Sequence edits to a minibinder against a Bacteroidota DUF5615 protein

The target was a DUF5615 domain-containing protein from Bacteroidota.

Target sequence: MKFLIDAQLPKALAVFMREKGIDAVHTLELPNRNATKDSEIRMLSMANERIVISKDADFYDSYTAKQEPYKLVYLTIGNLSNKDLLHLFDKNLGHLMAVLERSSVVEMNQHFLITLF

Starting binder sequence: SEAERQLALMEVPIVLRLLGPEASERVAEIKRRLEAVDPGDSAERMRILRENGVVVTPLSDDTFLITRLRPPQ

The predicted pose of the binder on its target:
């Protein structure tokens, strides 16, 4: 199971996931770095079967319209510090990965995992 | 708890999103039933949701999994 983390989220999240043995890549680690377009993220997601993690509703809208990206973790969180964001993922990562085996879009916030698709 | 309070506030918006706009009359019925139940009575609220194909599973003290059951084809 492989992840691609949107640039609006901290690179520390990708590092945290890799420290747990999970294949996670941050958008800033891609060749175009901060110039990487959403269309490129969706293309890489489909080509490499990478689950996109993003706060951006445009990825949710794109999934509903044309089933891109490959899979999506849609974060509907408020303003969290990096510490609180990593804690949220540390708490929920096992459950999140289990749900993603059968679901293509999962919404996550402080209190809910919601299987939208 | 805070998670249970958030669940009570978010139940109807989440159900509407999961069931879709064609289910608006069913969502309105679910809303009426949930309004008759004490917000602290999570067991009864979860039972109402499950009867309508929405399963709420406690994952921890502060986190719920919410999923839609699909009827058999």
């Amino acid at each position: 199971m492989k992840f691609l983390i949107d640039a609006q989220l901290p690179k520390a999240l990708a590092v945290f996931m890799r420290e747990k043995g999970i294949d996670a890549v941050h958008t800033l680690e891609l060749p175009n770095r901060n110039a990487t377009k959403d269309s490129e993220i969706r293309m890489l997601s489909m080509a490499n079967e990478r689950i996109v993690i993003s706060k951006d509703a445009d990825f949710y809208d794109s999934y509903t319209a044309k089933q891109e990206p490959y899979k999506l973790v849609y974060l509907t969180i408020g303003n969290l510090s990096n510490k609180d964001l990593l804690h949220l993922f540390d708490k929920n990562l096992g459950h999140l990965m289990a749900v993603l085996e059968r679901s293509s879009v999962v919404e996550m916030n402080q209190h809910f995992l919601i299987t939208l698709f | 708890s805070e998670a249970e309070r958030q669940l009570a506030l978010m139940e109807v918006p989440i159900v509407l999103r999961l069931l879709g706009p064609e289910a608006s009359e069913r969502v309105a019925e679910i809303k009426r039933r949930l309004e008759a139940v004490d917000p602290g009575d999570s067991a009864e609220r979860m039972r109402i949701l499950r009867e309508n194909g929405v399963v709420v599973t406690p994952l921890s003290d502060d986190t719920f999994l919410i999923t839609r059951l699909r009827p058999p084809q």

All structures and binding outcomes described here were computed predictions, and none was measured experimentally.

The first mutant combined F64D, L65A and I66Q in the binder's second strand. Phe64 and Ile66 had formed backbone hydrogen bonds along the target's His111 to Thr115 segment and together covered its Phe112 and Ile114, while Leu65 lay against its Val99 and Leu113. Predicted affinity decreased sharply, and the binder could not be placed reliably. Stripping the strand of large hydrophobic side chains probably undermined its pairing with the target.

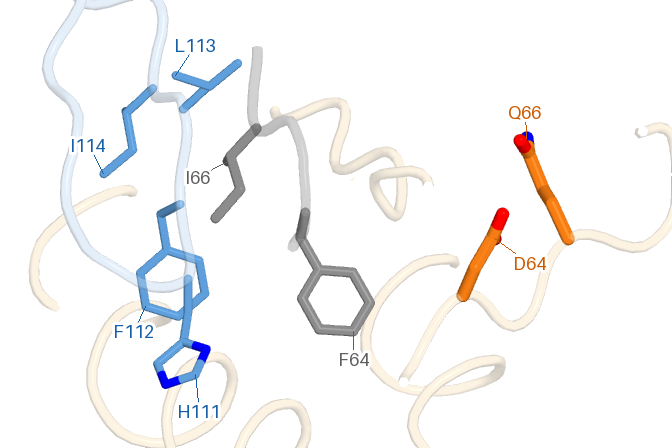
I66Q and F64D overlaid on the earlier pose near target His111, Phe112, Leu113 and Ile114, with old side chains gray, new ones orange and target residues blue. Dashes in these pictures mark polar contacts in a single prediction; only those that persist from model to model count as bonds in the text.

L59K and L65K replaced leucines that shared target Leu113 and touched target His95 and Val99, respectively. The result was a large predicted loss. Lys59 kept only His95, and Lys65 merely grazed Val99 and Leu113, suggesting that charged side chains suited this largely nonpolar patch poorly.

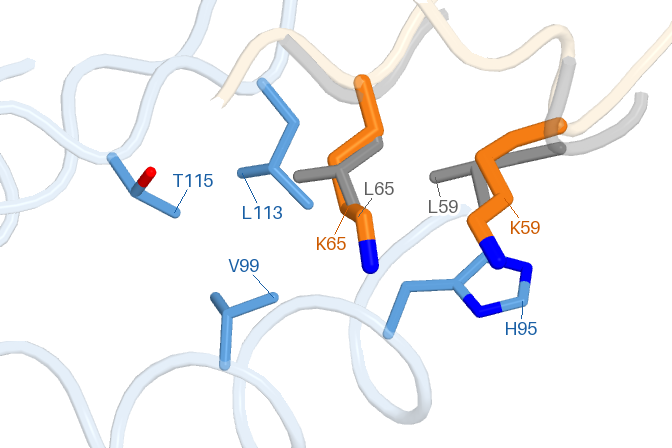
L65K and L59K with target His95, Val99, Leu113 and Thr115.

The next mutant carried I14L, L59F and D62P. Binder Ile14 had rested on target Phe112 and Ile114, and Leu59 on His95 and Leu113, while Asp62 made a salt bridge to target Lys91 and a backbone hydrogen bond to His111. The predicted effect was strongly negative, and no dependable pose emerged. Proline removes both the charge and the backbone amide hydrogen, although the reshaped hydrophobic residues may also have contributed.

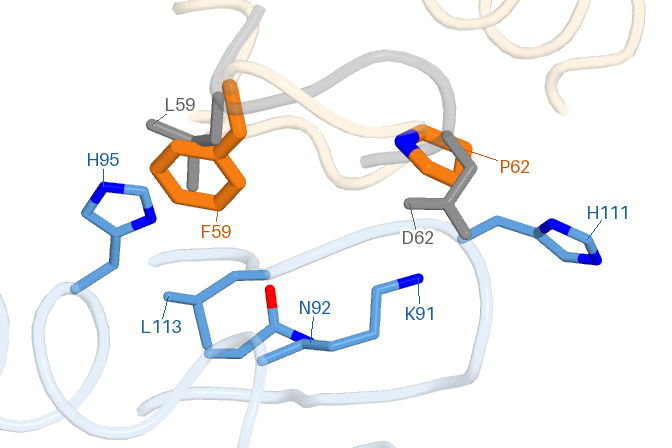
D62P and L59F near target Lys91, Asn92, His95, His111 and Leu113.

A3E altered a first-helix alanine that touched target His111, and V55T a first-strand valine with no persistent target contact. The pair was predicted to diminish binding. Neither new residue engaged the target, and packing was lost elsewhere, including that of binder Leu18 against target Ile114. The added polarity may have disturbed how the binder sat.

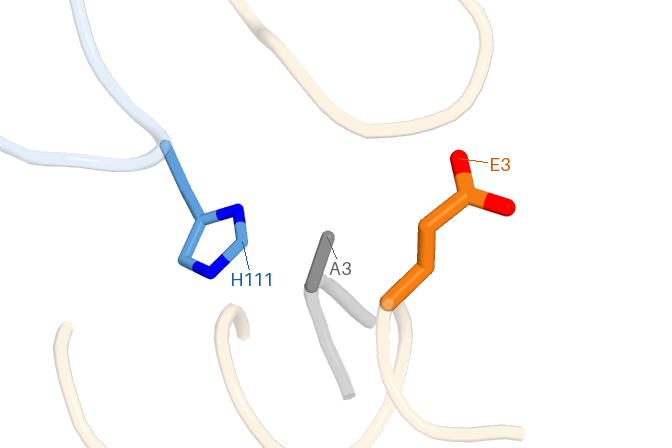
A3E beside target His111.

E4A and M10Q both fell in the first helix, where Glu4 had no lasting target contact and Met10 lay on target Phe112. Predicted affinity increased, and this mutant replaced the starting design as the template for further edits. Gln10 still met Phe112 and Ala4 remained off the interface, so the contacts did not explain the improvement.

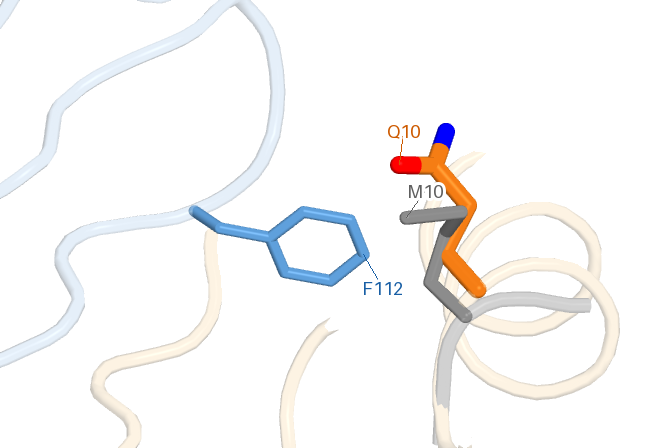
M10Q beside target Phe112.

A4E, L16P and V27I restored the binder's Glu4 and changed two other helical positions, all without steady target contacts. A predicted loss followed. The new residues stayed off the target, although binder Leu59 regained a contact with target Leu113 and binder Ala3 left target His111. Proline may have strained the first helix, but the reversion or V27I could also have mattered.

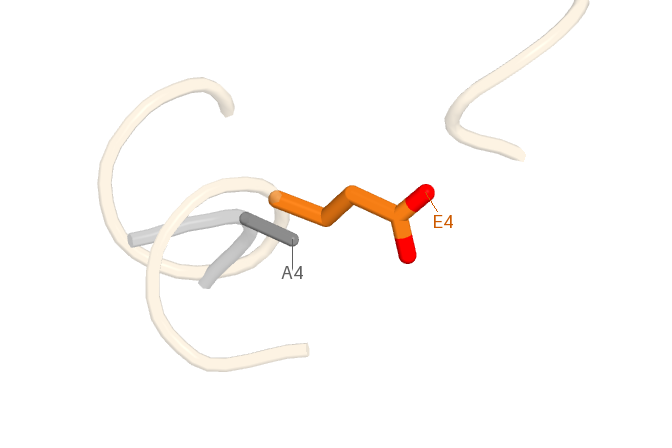
A4E, with no target residue close enough to draw.

In the mutant bearing A3L, L59I and I66Y, the old Ala3 had touched target His111, Leu59 target His95, and Ile66 target Phe112 and Ile114. Predicted affinity decreased. The replacements kept these partners and the strand pairing, and Ile59 added target Leu113, but binder Gln6 and Thr67 lost their packing against the target. The bulkier side chains may have displaced their neighbours.

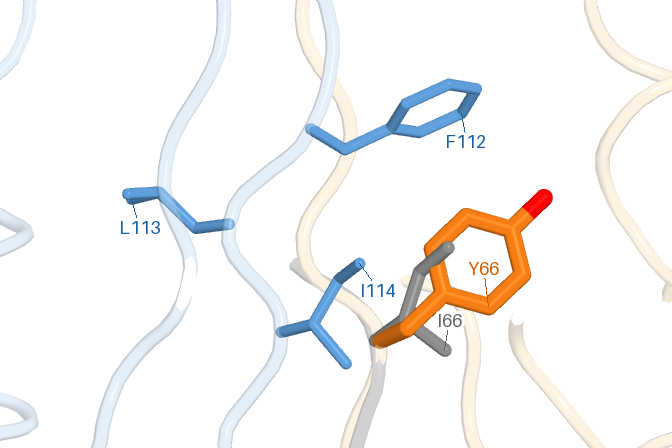
I66Y with target Phe112, Leu113 and Ile114.

I14Y and L59Y placed tyrosines where the binder had met target Phe112 and Ile114 through Ile14, and His95 through Leu59. They were predicted to diminish binding greatly. Tyr14 hydrogen-bonded to target Asn109 and Tyr59 to target Asn92, yet binder Ala3 and Gln6 lost contact. The new hydrogen bonds apparently did not offset the cost of accommodating larger rings.

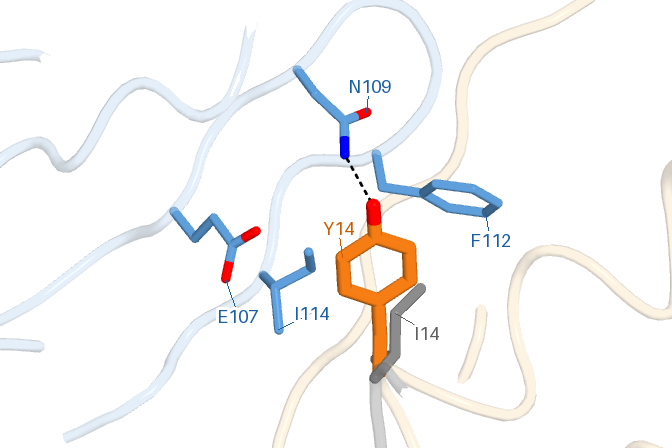
I14Y among target Glu107, Asn109, Phe112 and Ile114.

F64H and L65K changed the strand residues lying on target Phe112 and on target Val99 and Leu113, respectively. The predicted loss was large. His64 preserved the backbone bonds and the Phe112 contact, whereas Lys65 again only brushed its partners. This pointed to a need for a hydrophobic residue at position 65, although L65K was not examined alone.

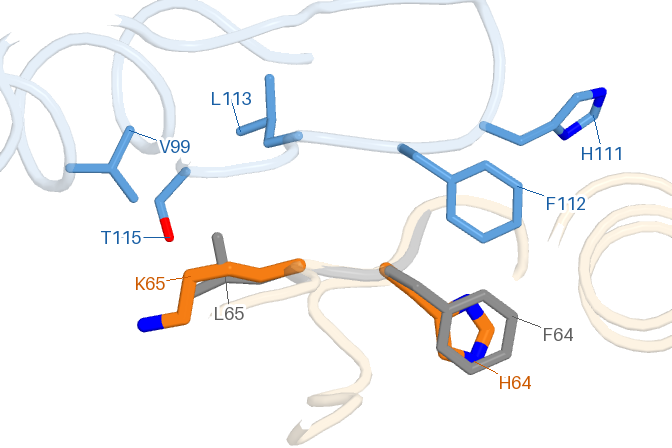
F64H and L65K with target Val99, His111, Phe112, Leu113 and Thr115.

F64H was then combined with I66K, altering both residues that paired with the target backbone and flanked its Phe112. Predicted affinity fell steeply, leaving no reliable pose. Since histidine had been compatible with pairing in the preceding mutant, a charge facing target Phe112 and Ile114 was a plausible cause.

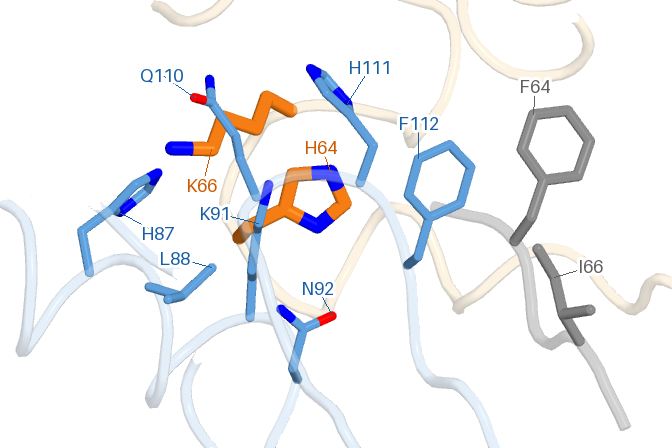
I66K and F64H overlaid on the earlier pose, with target residues including Lys91, Asn92, His111 and Phe112.

V15I, A28R and L69H affected two helices and a loop at sites without stable target contacts. The predicted effect was negative. The contacts were unchanged and offered no explanation.

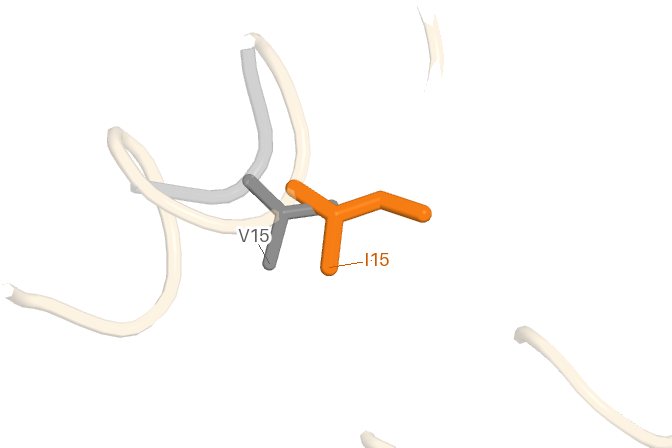
V15I, with no target residue within drawing range.

The single edit L49Y replaced a third-helix leucine that made no regular contact with the target. It was predicted to boost binding and was kept in the template. Tyr49 also stayed off the interface, but binder Leu7, Glu11 and Leu59 gained contacts with target His111, Phe112 and Leu113, respectively, as binder Ala3 and Gln6 lost theirs. The tyrosine probably acted indirectly, by adjusting how the first helix was presented.

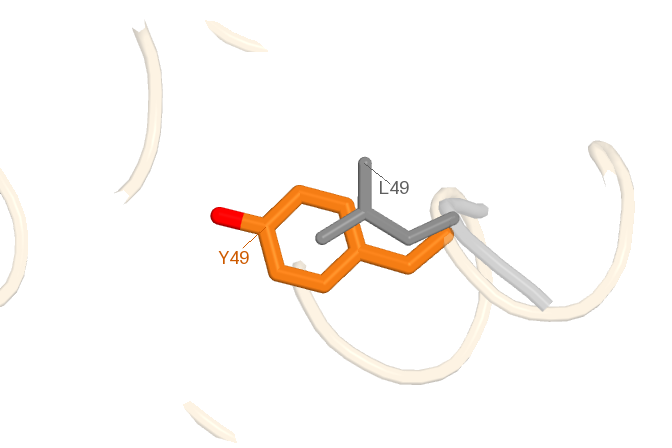
L49Y, with no target residue near enough to appear.

E11P and I14M changed first-helix residues that both touched target Phe112, with Ile14 also reaching target Ile114. Predicted affinity decreased markedly. Pro11 and Met14 retained those partners, so the cost may have lain in a helix distorted by proline or in a looser fit of the flexible methionine.

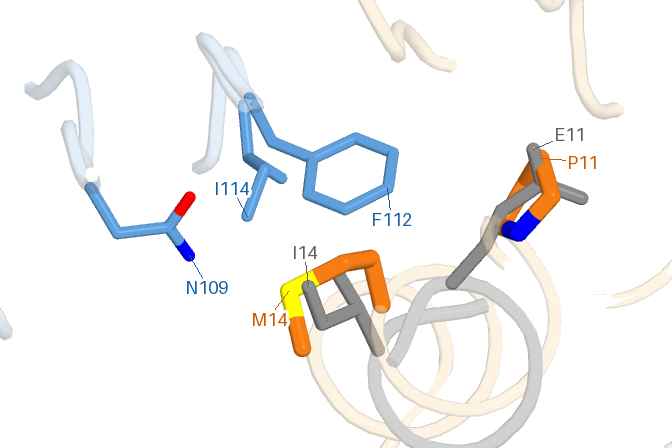
I14M and E11P near target Asn109, Phe112 and Ile114.

The following mutant carried T63S, F64R and T67F. Binder Thr63 had hydrogen-bonded to target Lys91, Phe64 had paired with the target backbone beside Phe112, and Thr67 had lain against target Thr115. A large predicted loss resulted. The pose shifted, with Arg64 abandoning the pairing for target Asn92 and His95, Ser63 disengaging and Phe67 only skimming target Val99 and Thr115. Disrupted strand pairing was the likely reason.

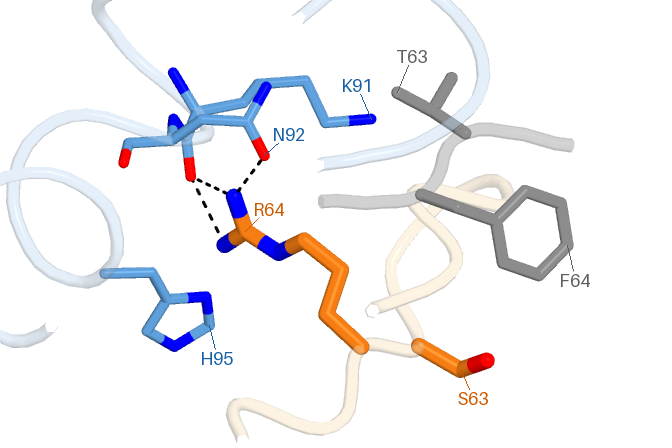
F64R and T63S near target Lys91, Asn92 and His95, with the old binder overlaid on the new pose.

L16I exchanged a first-helix leucine, which had no steady partner on the target, for its isomer. Predicted affinity was essentially unchanged, and the template was retained. Ile16 likewise stayed clear of the target, and the site appeared to tolerate a conservative replacement.

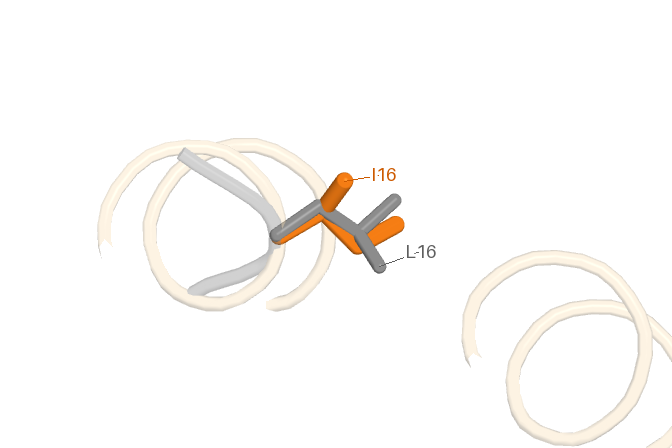
L16I, with no target residue close enough to show.

V37G removed a binder loop side chain outside the interface. The predicted effect was about neutral, so the mutant was not adopted. Gly37 formed no lasting target contact, and the valine had apparently contributed little.

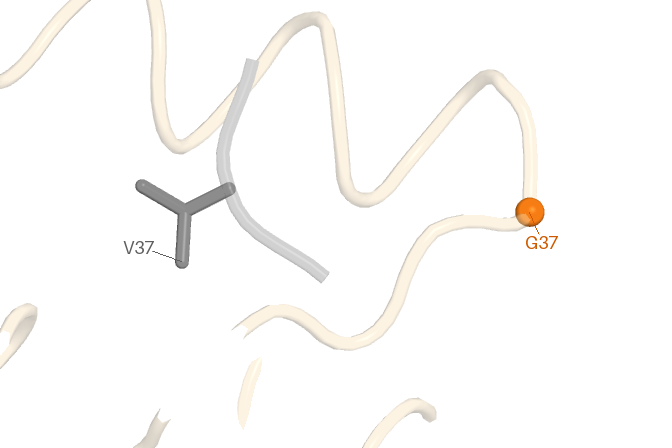
V37G, with the old binder overlaid on the new pose and no target residue in range.

P13L, V37G and D38E combined a first-helix edit with two loop edits, all at positions lacking persistent target contacts. This gave a predicted gain, and all three entered the template. No new contacts appeared. Because V37G alone had been neutral, P13L or D38E was the likelier source, and removing a proline may have steadied the helix that faced the target.

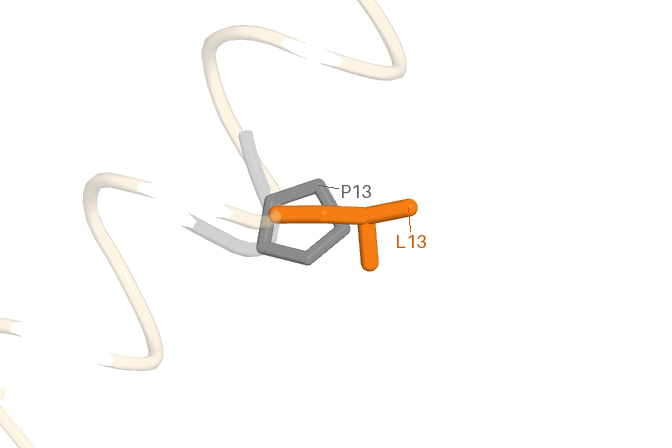
P13L, with no target residue near enough to draw.

E11R, L65F and I66V changed binder Glu11, which touched target Phe112, Leu65, which lay on target Val99 and Leu113, and Ile66, which covered target Phe112 and Ile114. The combination was predicted to diminish binding severely, and no trustworthy pose remained. Both strand replacements were hydrophobic, suggesting that shape also mattered, although the charge reversal could have been responsible.

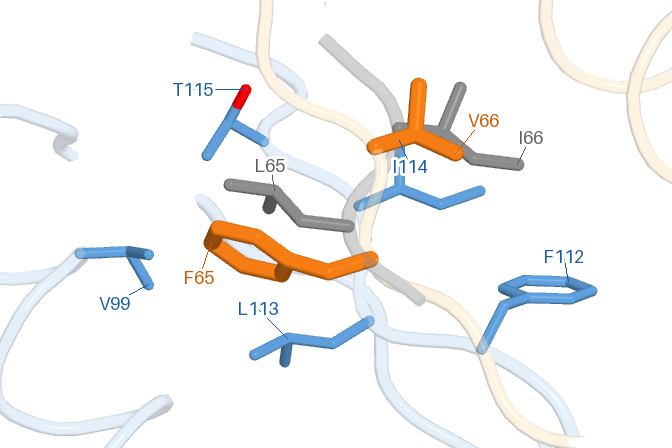
I66V and L65F with target Val99, Phe112, Leu113, Ile114 and Thr115.

The best design therefore carried E4A, M10Q, P13L, V37G, D38E and L49Y. It showed a large predicted gain over the start, with a confidently modelled interface.

Final binder sequence: SEAARQLALQEVLIVLRLLGPEASERVAEIKRRLEAGEPGDSAERMRIYRENGVVVTPLSDDTFLITRLRPPQ

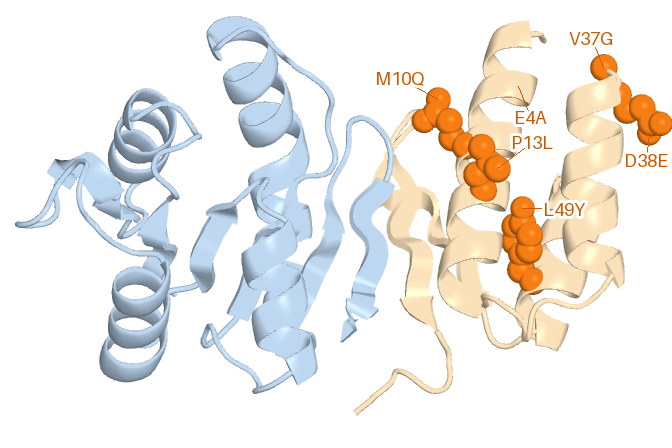
The final complex, with the target pale blue, the binder pale orange and side chains that differ from the start as orange spheres.

Overall, the predictions favored a binder strand paired with the backbone of target His111, Leu113 and Thr115, with hydrophobic side chains on both faces. On one face, binder Phe64 and Ile66, joined by Ile14 and Leu18 from the first helix, covered target Phe112 and Ile114. On the other, binder Leu59 and Leu65 supplied medium-sized aliphatic groups to target His95, Val99 and Leu113. At the margins, binder Asp62 and Arg17 formed salt bridges with target Lys91 and Glu107, and the polar Gln10 and Glu11 were accommodated beside target Phe112.

Every mutant that altered binder position 14, 59, 64, 65 or 66 lowered predicted affinity, although each carried several edits. The predictions thus favored keeping these residues, and avoiding charges or added bulk at those sites and new prolines in the first helix or at position 62. The predicted gains came from edits at the rim or away from the target that left this hydrophobic centre intact.